Substitutions in an antibody Fv against a bacterial HMA domain-containing protein

Target, the HMA domain-containing protein: MTTPTPPLLPMASDGCGCCAPSAPSTPSVKTSSAPAATKTNAGPDVPTVYQVTGMTCGHCAKSVTQALQALPQVDDVQIDLTAGGVSTVTVTGVVPPEMVRRAIEEAGYTVLS

Starting Fv, with heavy chain (HC) and light chain (LC) each numbered sequentially: VH: EVQLQQSGAELVKPGASVKLSCTASGFDITSYLMHWVKQRPEQGLEWIGRISSSRRKIKYDPKFQGKATITADTSSNTAYLQLSSLTSEDTAVYYCARLDDESYWGQGTTLTVSS VL: DIVLTQSQKFMSTSVGDRVSVTCKASQNNKLPFAWYQQKPGQSPKALIYSASRRYSGVPDRFTGSGSGTDFTLTISNVQSEDLAEYFCQQETKDSSTFGGGTKLEIK

Folding the sequences together gives this model.
Amino acid sequence: MTTPTPPLLPMASDGCGCCAPSAPSTPSVKTSSAPAATKTNAGPDVPTVYQVTGMTCGHCAKSVTQALQALPQVDDVQIDLTAGGVSTVTVTGVVPPEMVRRAIEEAGYTVLS
Amino acid sequence: EVQLQQSGAELVKPGASVKLSCTASGFDITSYLMHWVKQRPEQGLEWIGRISSSRRKIKYDPKFQGKATITADTSSNTAYLQLSSLTSEDTAVYYCARLDDESYWGQGTTLTVSS
Amino acid sequence: DIVLTQSQKFMSTSVGDRVSVTCKASQNNKLPFAWYQQKPGQSPKALIYSASRRYSGVPDRFTGSGSGTDFTLTISNVQSEDLAEYFCQQETKDSSTFGGGTKLEIK
Repeated sequence: MTTPTPPLLPMASDGCGCCAPSAPSTPSVKTSSAPAATKTNAGPDVPTVYQVTGMTCGHCAKSVTQALQALPQVDDVQIDLTAGGVSTVTVTGVVPPEMVRRAIEEAGYTVLS
Repeated sequence: EVQLQQSGAELVKPGASVKLSCTASGFDITSYLMHWVKQRPEQGLEWIGRISSSRRKIKYDPKFQGKATITADTSSNTAYLQLSSLTSEDTAVYYCARLDDESYWGQGTTLTVSS
Repeated sequence: DIVLTQSQKFMSTSVGDRVSVTCKASQNNKLPFAWYQQKPGQSPKALIYSASRRYSGVPDRFTGSGSGTDFTLTISNVQSEDLAEYFCQQETKDSSTFGGGTKLEIK
């Protein structure tokens, strides 16, 4: 029988915005980190970053954003999309990591960390 | 070792207000949503609302808007439910709970509103 | 406004049987879904989250299933301690809703 092609990500044929780089290539932020304070309870205002594979364009990012925004524990979602590679998903809120991981996986993508 | 310890039973008159407490041990309430749930004997579980104390976000079921006020004191790790203008319909057991990928419920507080 | 309907208010079964408690949501919103158990005189306990995942310590005989608007809690090999009321629940960004409950009697 034919070879299935399960690695096909969402078709880019209908107006793939992935070719329009929103170039965040100028991080003028100083890289000298402040010394790490003794963090015992950093509080839920500290965003949690997740590394995600399988996202190829803005539709993927929108899908993940919608899935996470539906969770009552999530306040904000920021996605730094890297098409074909490892994208970063930054989540703010009082959401346990397992709930974030599950929501991203149910949307069809893989959480590395 | 995680516990939600609720305040004791209350007997109050119609028209009064009452403030119920729920003290968490084994976790920090600033890291989770805290829920309040009402249960009358013949009427299952009714969600009242939830609070994110760190984000200062509170949501209520519309039926409890104006009836219930949810607050928290992070220094004492305690969530509160205040009920105003009490009537016999407010007679119930009230639970606090943490409902996420783990679930913990308090033992419940019985409120009796009687003349 | 999401309404969760548990059409069977009472069910009766015997030790060793398989029983299914059903819950229907008024809308398909693809949101987290849970099941709770409340034994007489006790606080509710969570059994299932995300439609099919068991909480820690929940016996394997409790299985959650379903999608869309139709969800089922299945109890296989029913035990006498399963005498309880069972509630479905769905939580949204703005609210949370419980089903009306299903009381399970064990003969």

Every structure here, and every gain, loss or tie, is a computational estimate rather than a measurement.

1. With LC T92I, the predicted hold on the target is looser than the starting design's. Thr92, in CDR-L3, only grazes target Pro72, and the mutant has no reliable pose. So faint a contact does not explain the loss, though the loop itself may need threonine's hydroxyl or smaller size.

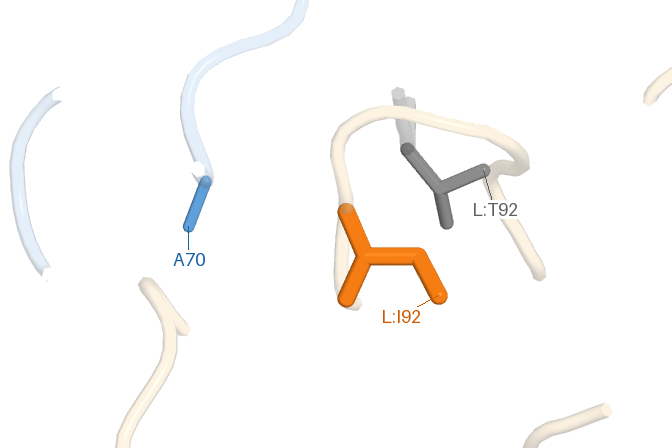
LC T92I near target Ala70, with the old side chain gray, the new one orange and the target blue. Dashes in these pictures mark polar contacts in a single prediction; the text follows the consensus of the predictions, so the two can differ.

2. HC L33F is predicted to compromise affinity severely. Leu33, in CDR-H1, rests against target Pro72, Gln73 and Val94, whereas the mutant cannot be placed with confidence. Phenylalanine is also hydrophobic, so the likely problem is fitting a larger, rigid ring into this space.

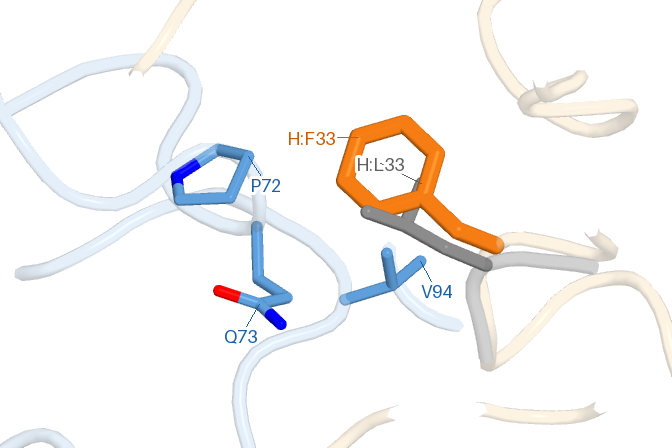
HC L33F overlaid on the earlier pose, with target Pro72, Gln73 and Val94.

3. Relative to the incumbent, still the starting design, HC D101R seems to strongly disfavor complex formation in the model. Asp101, in CDR-H3, lies against target Pro96 and Met99, and no dependable pose survives the substitution. A long, positive side chain may be hard to accommodate so close to target Arg102.

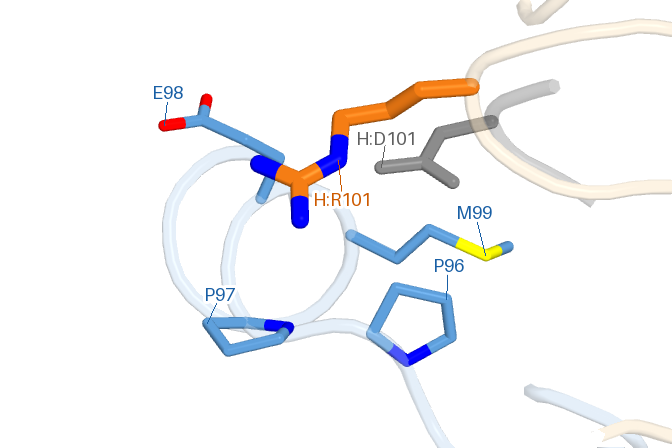
HC D101R overlaid on the earlier pose, with target Pro96, Pro97, Glu98 and Met99.

4. The HC R50Y/LC S50D mutant's computed hold is far looser than the incumbent's. HC Arg50, in CDR-H2, packs against target Pro72, while LC Ser50, in CDR-L2, brushes target Arg102. An aspartate could in principle pair with that arginine, but the mutant's placement is uncertain, and neither substitution can be blamed separately.

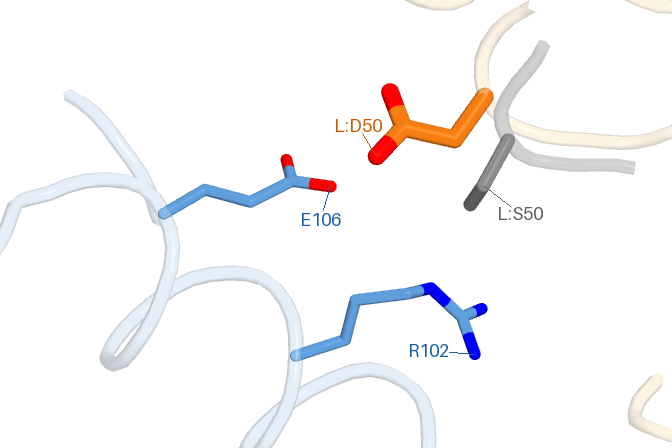
LC S50D overlaid on the earlier pose, with target Arg102 and Glu106.

5. HC D100I sharply reduces predicted affinity. Asp100, in CDR-H3, sits against target Pro96. Isoleucine might seem a natural partner for proline, yet the model finds no convincing complex. The aspartate may help shape the loop in a way that a branched hydrocarbon cannot.

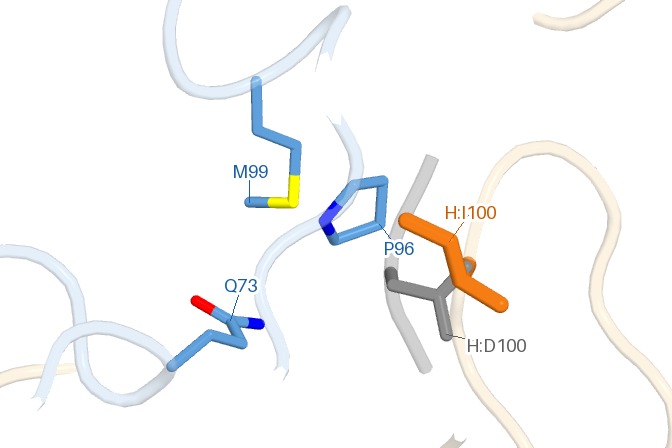
HC D100I overlaid on the earlier pose, with target Gln73, Pro96 and Met99.

6. Compared with the incumbent, HC Y32H is expected to favor complex formation. In CDR-H1, Tyr32 packs against target Pro96, while the smaller His32 only skims Val94 and Pro96. LC Arg53 also stops pressing on target Arg102. Relief of that like-charge encounter may help, but the contacts do not clearly explain the gain. This mutant becomes the incumbent.

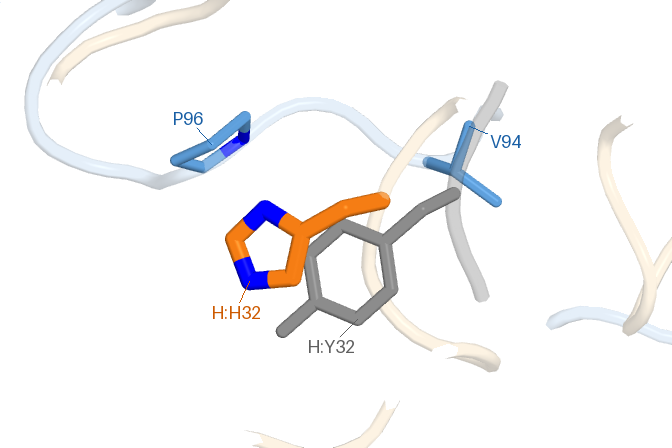
HC Y32H with target Val94 and Pro96.

7. Against the new incumbent, HC D101F has a much looser predicted hold. Asp101 now contacts target Pro96 and Glu98, and its backbone hydrogen-bonds to target Arg102. With phenylalanine, no trustworthy pose emerges. Since arginine also fares badly here, added bulk or loss of the negative charge is a plausible common cause.

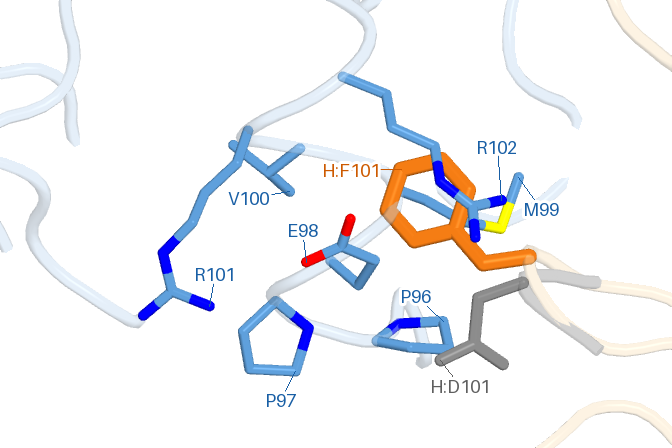
HC D101F overlaid on the earlier pose, with target residues Pro96 through Arg102.

8. HC S52L/LC R53H boosts predicted affinity. In CDR-H2, Ser52 hardly reaches target Val94, but Leu52 settles against both Gln73 and Val94, while HC Leu33 loses its Val94 contact. In CDR-L2, Arg53 gives up a salt bridge to target Glu106, which His53 only brushes and LC Ser50 now packs against. Better nonpolar coverage may outweigh the lost ion pair, although this mutant cannot separate the two effects. Both substitutions are carried forward.

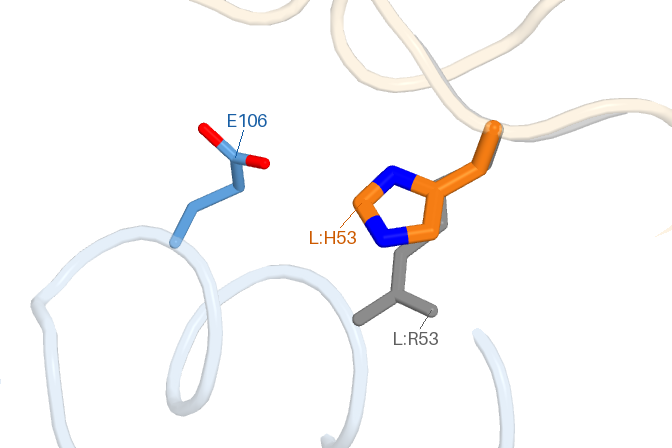
LC R53H with target Glu106, the old binder overlaid on the new pose.

9. LC P32L appears to favor the modelled complex strongly over the incumbent's. Pro32, in CDR-L1, has no steady target contact at this stage, whereas Leu32 lightly touches target Ala70, Leu71, Pro72 and Met99. LC Leu31 gains packing against target Arg102 and Ala103, and HC His32 against Pro96. Leucine suits this nonpolar patch, and removing proline may also let the loop seat better. The substitution joins the incumbent.

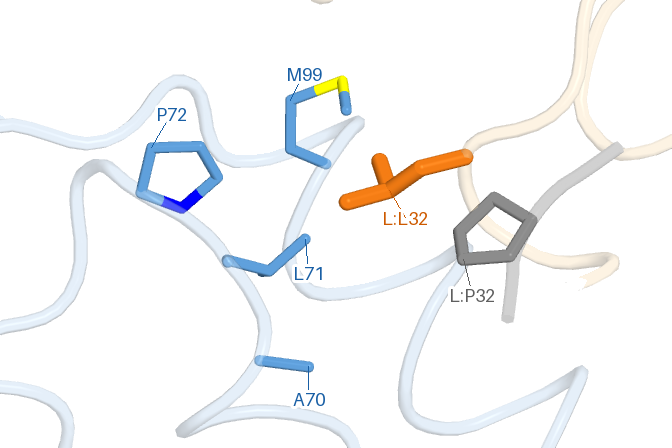
LC P32L with target Ala70, Leu71, Pro72 and Met99.

10. Judged against the incumbent, the reversion HC L52S has a far looser computed hold. Leucine's packing against target Gln73 and Val94 shrinks to a faint touch on Val94. HC Leu33 regains Val94 and HC Arg55 packs against target Asp75, but HC Lys57 loses its hydrogen bond to the target Pro72 backbone. Contacts from HC Asp101 to target Met99 and from LC Leu31 to target Glu106 also go. This isolates Leu52 as an important contributor in the current background.

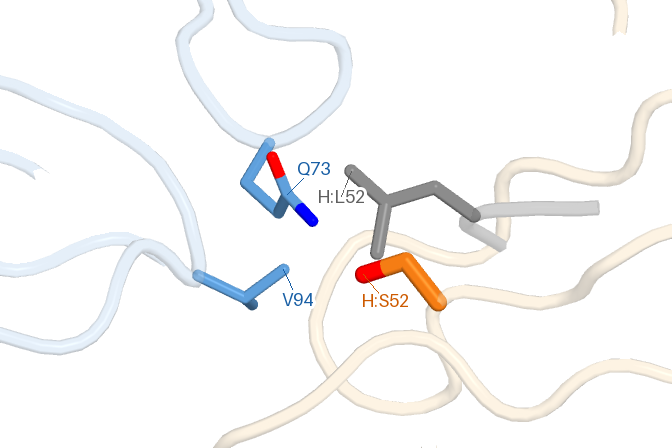
HC L52S with target Gln73 and Val94.

11. HC R50L is computed to cost a great deal of affinity. Arg50 packs against target Pro72, and the leucine mutant yields no reliable complex. Although arginine forms no salt bridge to the target here, its reach or polar tip seems to matter. That would also fit the poor result for the pair containing HC R50Y.

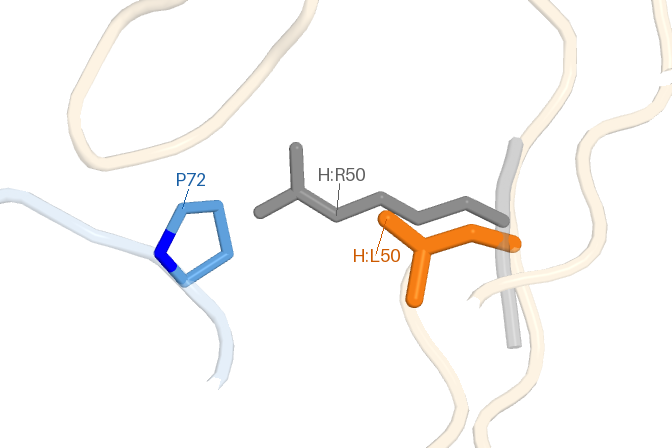
HC R50L overlaid on the earlier pose, with target Pro72.

12. Relative to the incumbent, HC D101Y is predicted to disfavor complex formation. Tyr101 keeps aspartate's contacts with target Pro96, Glu98 and Met99, and the backbone hydrogen bond to Arg102. However, HC Lys57 loses its bond to the target Pro72 backbone, and LC Leu31 leaves target Arg102. A large residue can evidently be housed in this background, but perhaps only by shifting the interface. Arginine, phenylalanine and tyrosine all add bulk and remove the negative charge, so either could explain their losses.

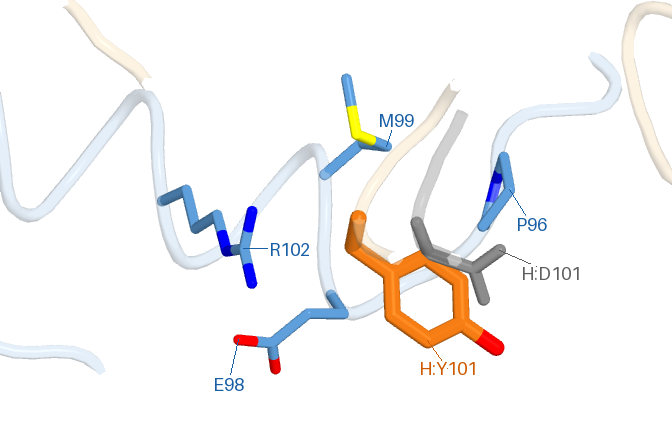
HC D101Y with target Pro96, Glu98, Met99 and Arg102.

13. The HC H32I/LC L32K mutant's expected hold is much looser than the incumbent's. HC His32 lies against target Pro96, and LC Leu32 borders target Ala70, Leu71, Pro72 and Met99. The mutant has no well-defined pose. Placing lysine's charge on that nonpolar surface could be costly, but losing the histidine ring may contribute too.

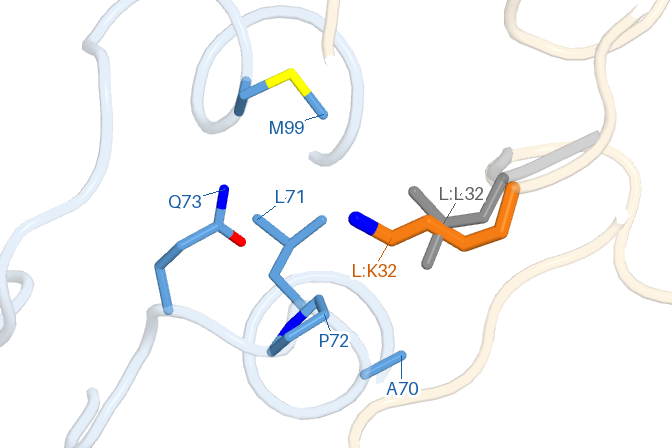
LC L32K overlaid on the earlier pose, with target Ala70, Leu71, Pro72, Gln73 and Met99.

14. HC R55S leaves predicted affinity about unchanged. Arg55, in CDR-H2, forms salt bridges with target Asp45 and Asp75 and packs against Val94, while Ser55 merely grazes target Pro44. Those ion pairs may add little because water competes for them, and HC Lys57 already pairs with target Asp75. The incumbent keeps its arginine.

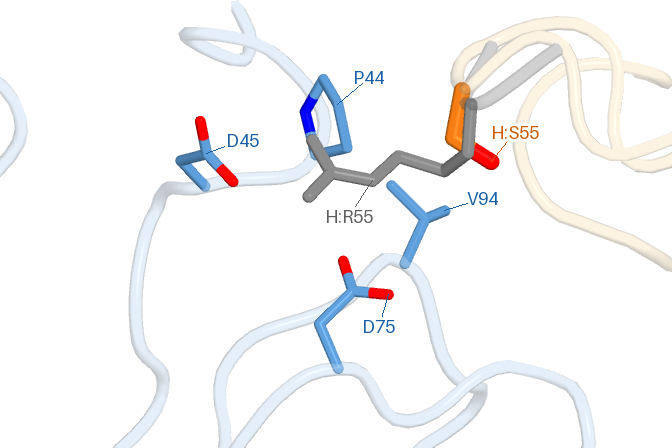
HC R55S with target Pro44, Asp45, Asp75 and Val94.

15. LC L31S/Y49K seems to weigh heavily against complex formation in the model. In CDR-L1, Leu31 covers target Arg102, Ala103 and Glu106, but Ser31 keeps only Ala103. Framework Tyr49 packs against target Arg102, whereas Lys49 brings a like charge near it. LC Ser50 gains packing and a hydrogen bond with that arginine, yet HC His32, Lys57 and Asp100 lose contacts with target Pro96, Pro72 and Met99, respectively. Reduced packing and repulsion probably combine, in unknown shares.

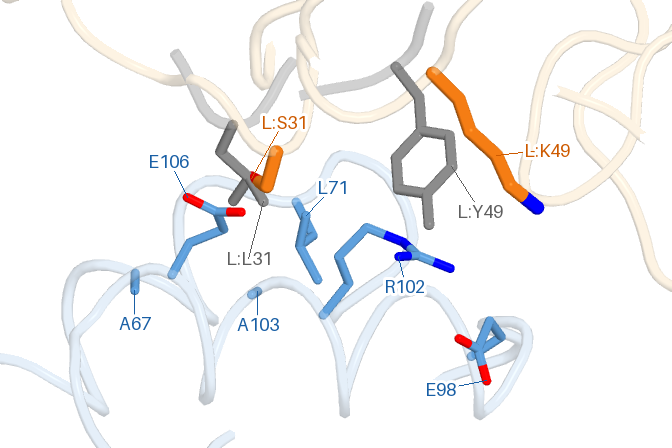
LC L31S/Y49K with target Ala67, Leu71, Glu98, Arg102, Ala103 and Glu106.

16. With LC L32E, the predicted hold is far looser than the incumbent's. Leucine's light contacts with target Ala70, Leu71, Pro72 and Met99 give way to an uncertain pose. Glutamate would have to shed water against a nonpolar patch. Together with the lysine-containing mutant, this suggests that charge of either sign is poorly tolerated here.

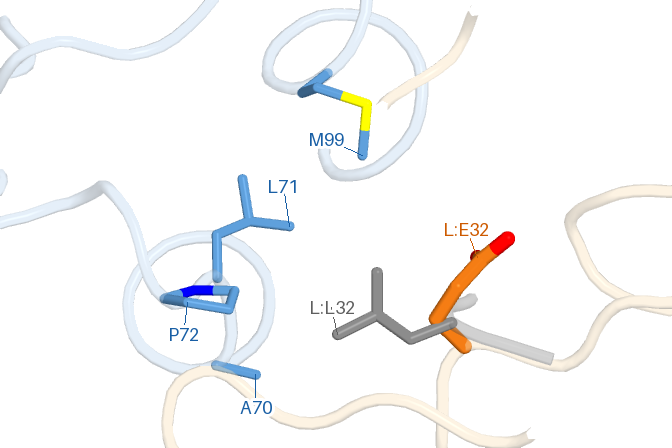
LC L32E overlaid on the earlier pose, with target Ala70, Leu71, Pro72 and Met99.

The best design is mutant 9, carrying HC Y32H/S52L and LC P32L/R53H. It is predicted to bind far better than the start, with a confidently modelled interface.

Final sequence: VH: EVQLQQSGAELVKPGASVKLSCTASGFDITSHLMHWVKQRPEQGLEWIGRILSSRRKIKYDPKFQGKATITADTSSNTAYLQLSSLTSEDTAVYYCARLDDESYWGQGTTLTVSS VL: DIVLTQSQKFMSTSVGDRVSVTCKASQNNKLLFAWYQQKPGQSPKALIYSASHRYSGVPDRFTGSGSGTDFTLTISNVQSEDLAEYFCQQETKDSSTFGGGTKLEIK

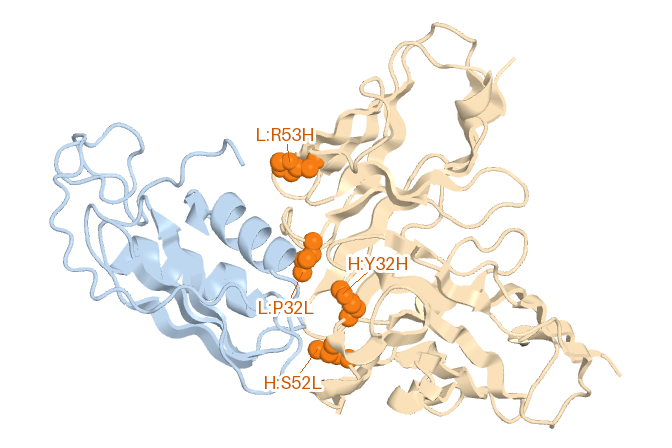
The final complex, with the target pale blue, the binder pale orange and side chains that differ from the start as orange spheres.

The predictions favor closely fitted nonpolar contacts around the target loop from Leu71 to Asp75 and the nearby Val94 and Met99. Leucines at HC 33, HC 52 and LC 32 supply these, with HC Arg50 and LC Glu91 against target Pro72. HC Lys57 and LC Lys93 add hydrogen bonds to the target backbone in this region, though neither is tested by substitution. Around target Pro96 and the following helix, the predictions prefer HC His32 to tyrosine and keep the compact HC Asp100 and Asp101, while LC Leu31 and Tyr49 cover target Arg102. HC Arg55's salt bridges appear dispensable.

The predictions argue against a bulky ring at HC 33, large replacements at HC 101, serine at HC 52, and charge at LC 32. Hydrophobic replacements at HC 50, HC 100 and LC 92 also fare poorly, and added positive charge beside target Arg102 is suspect.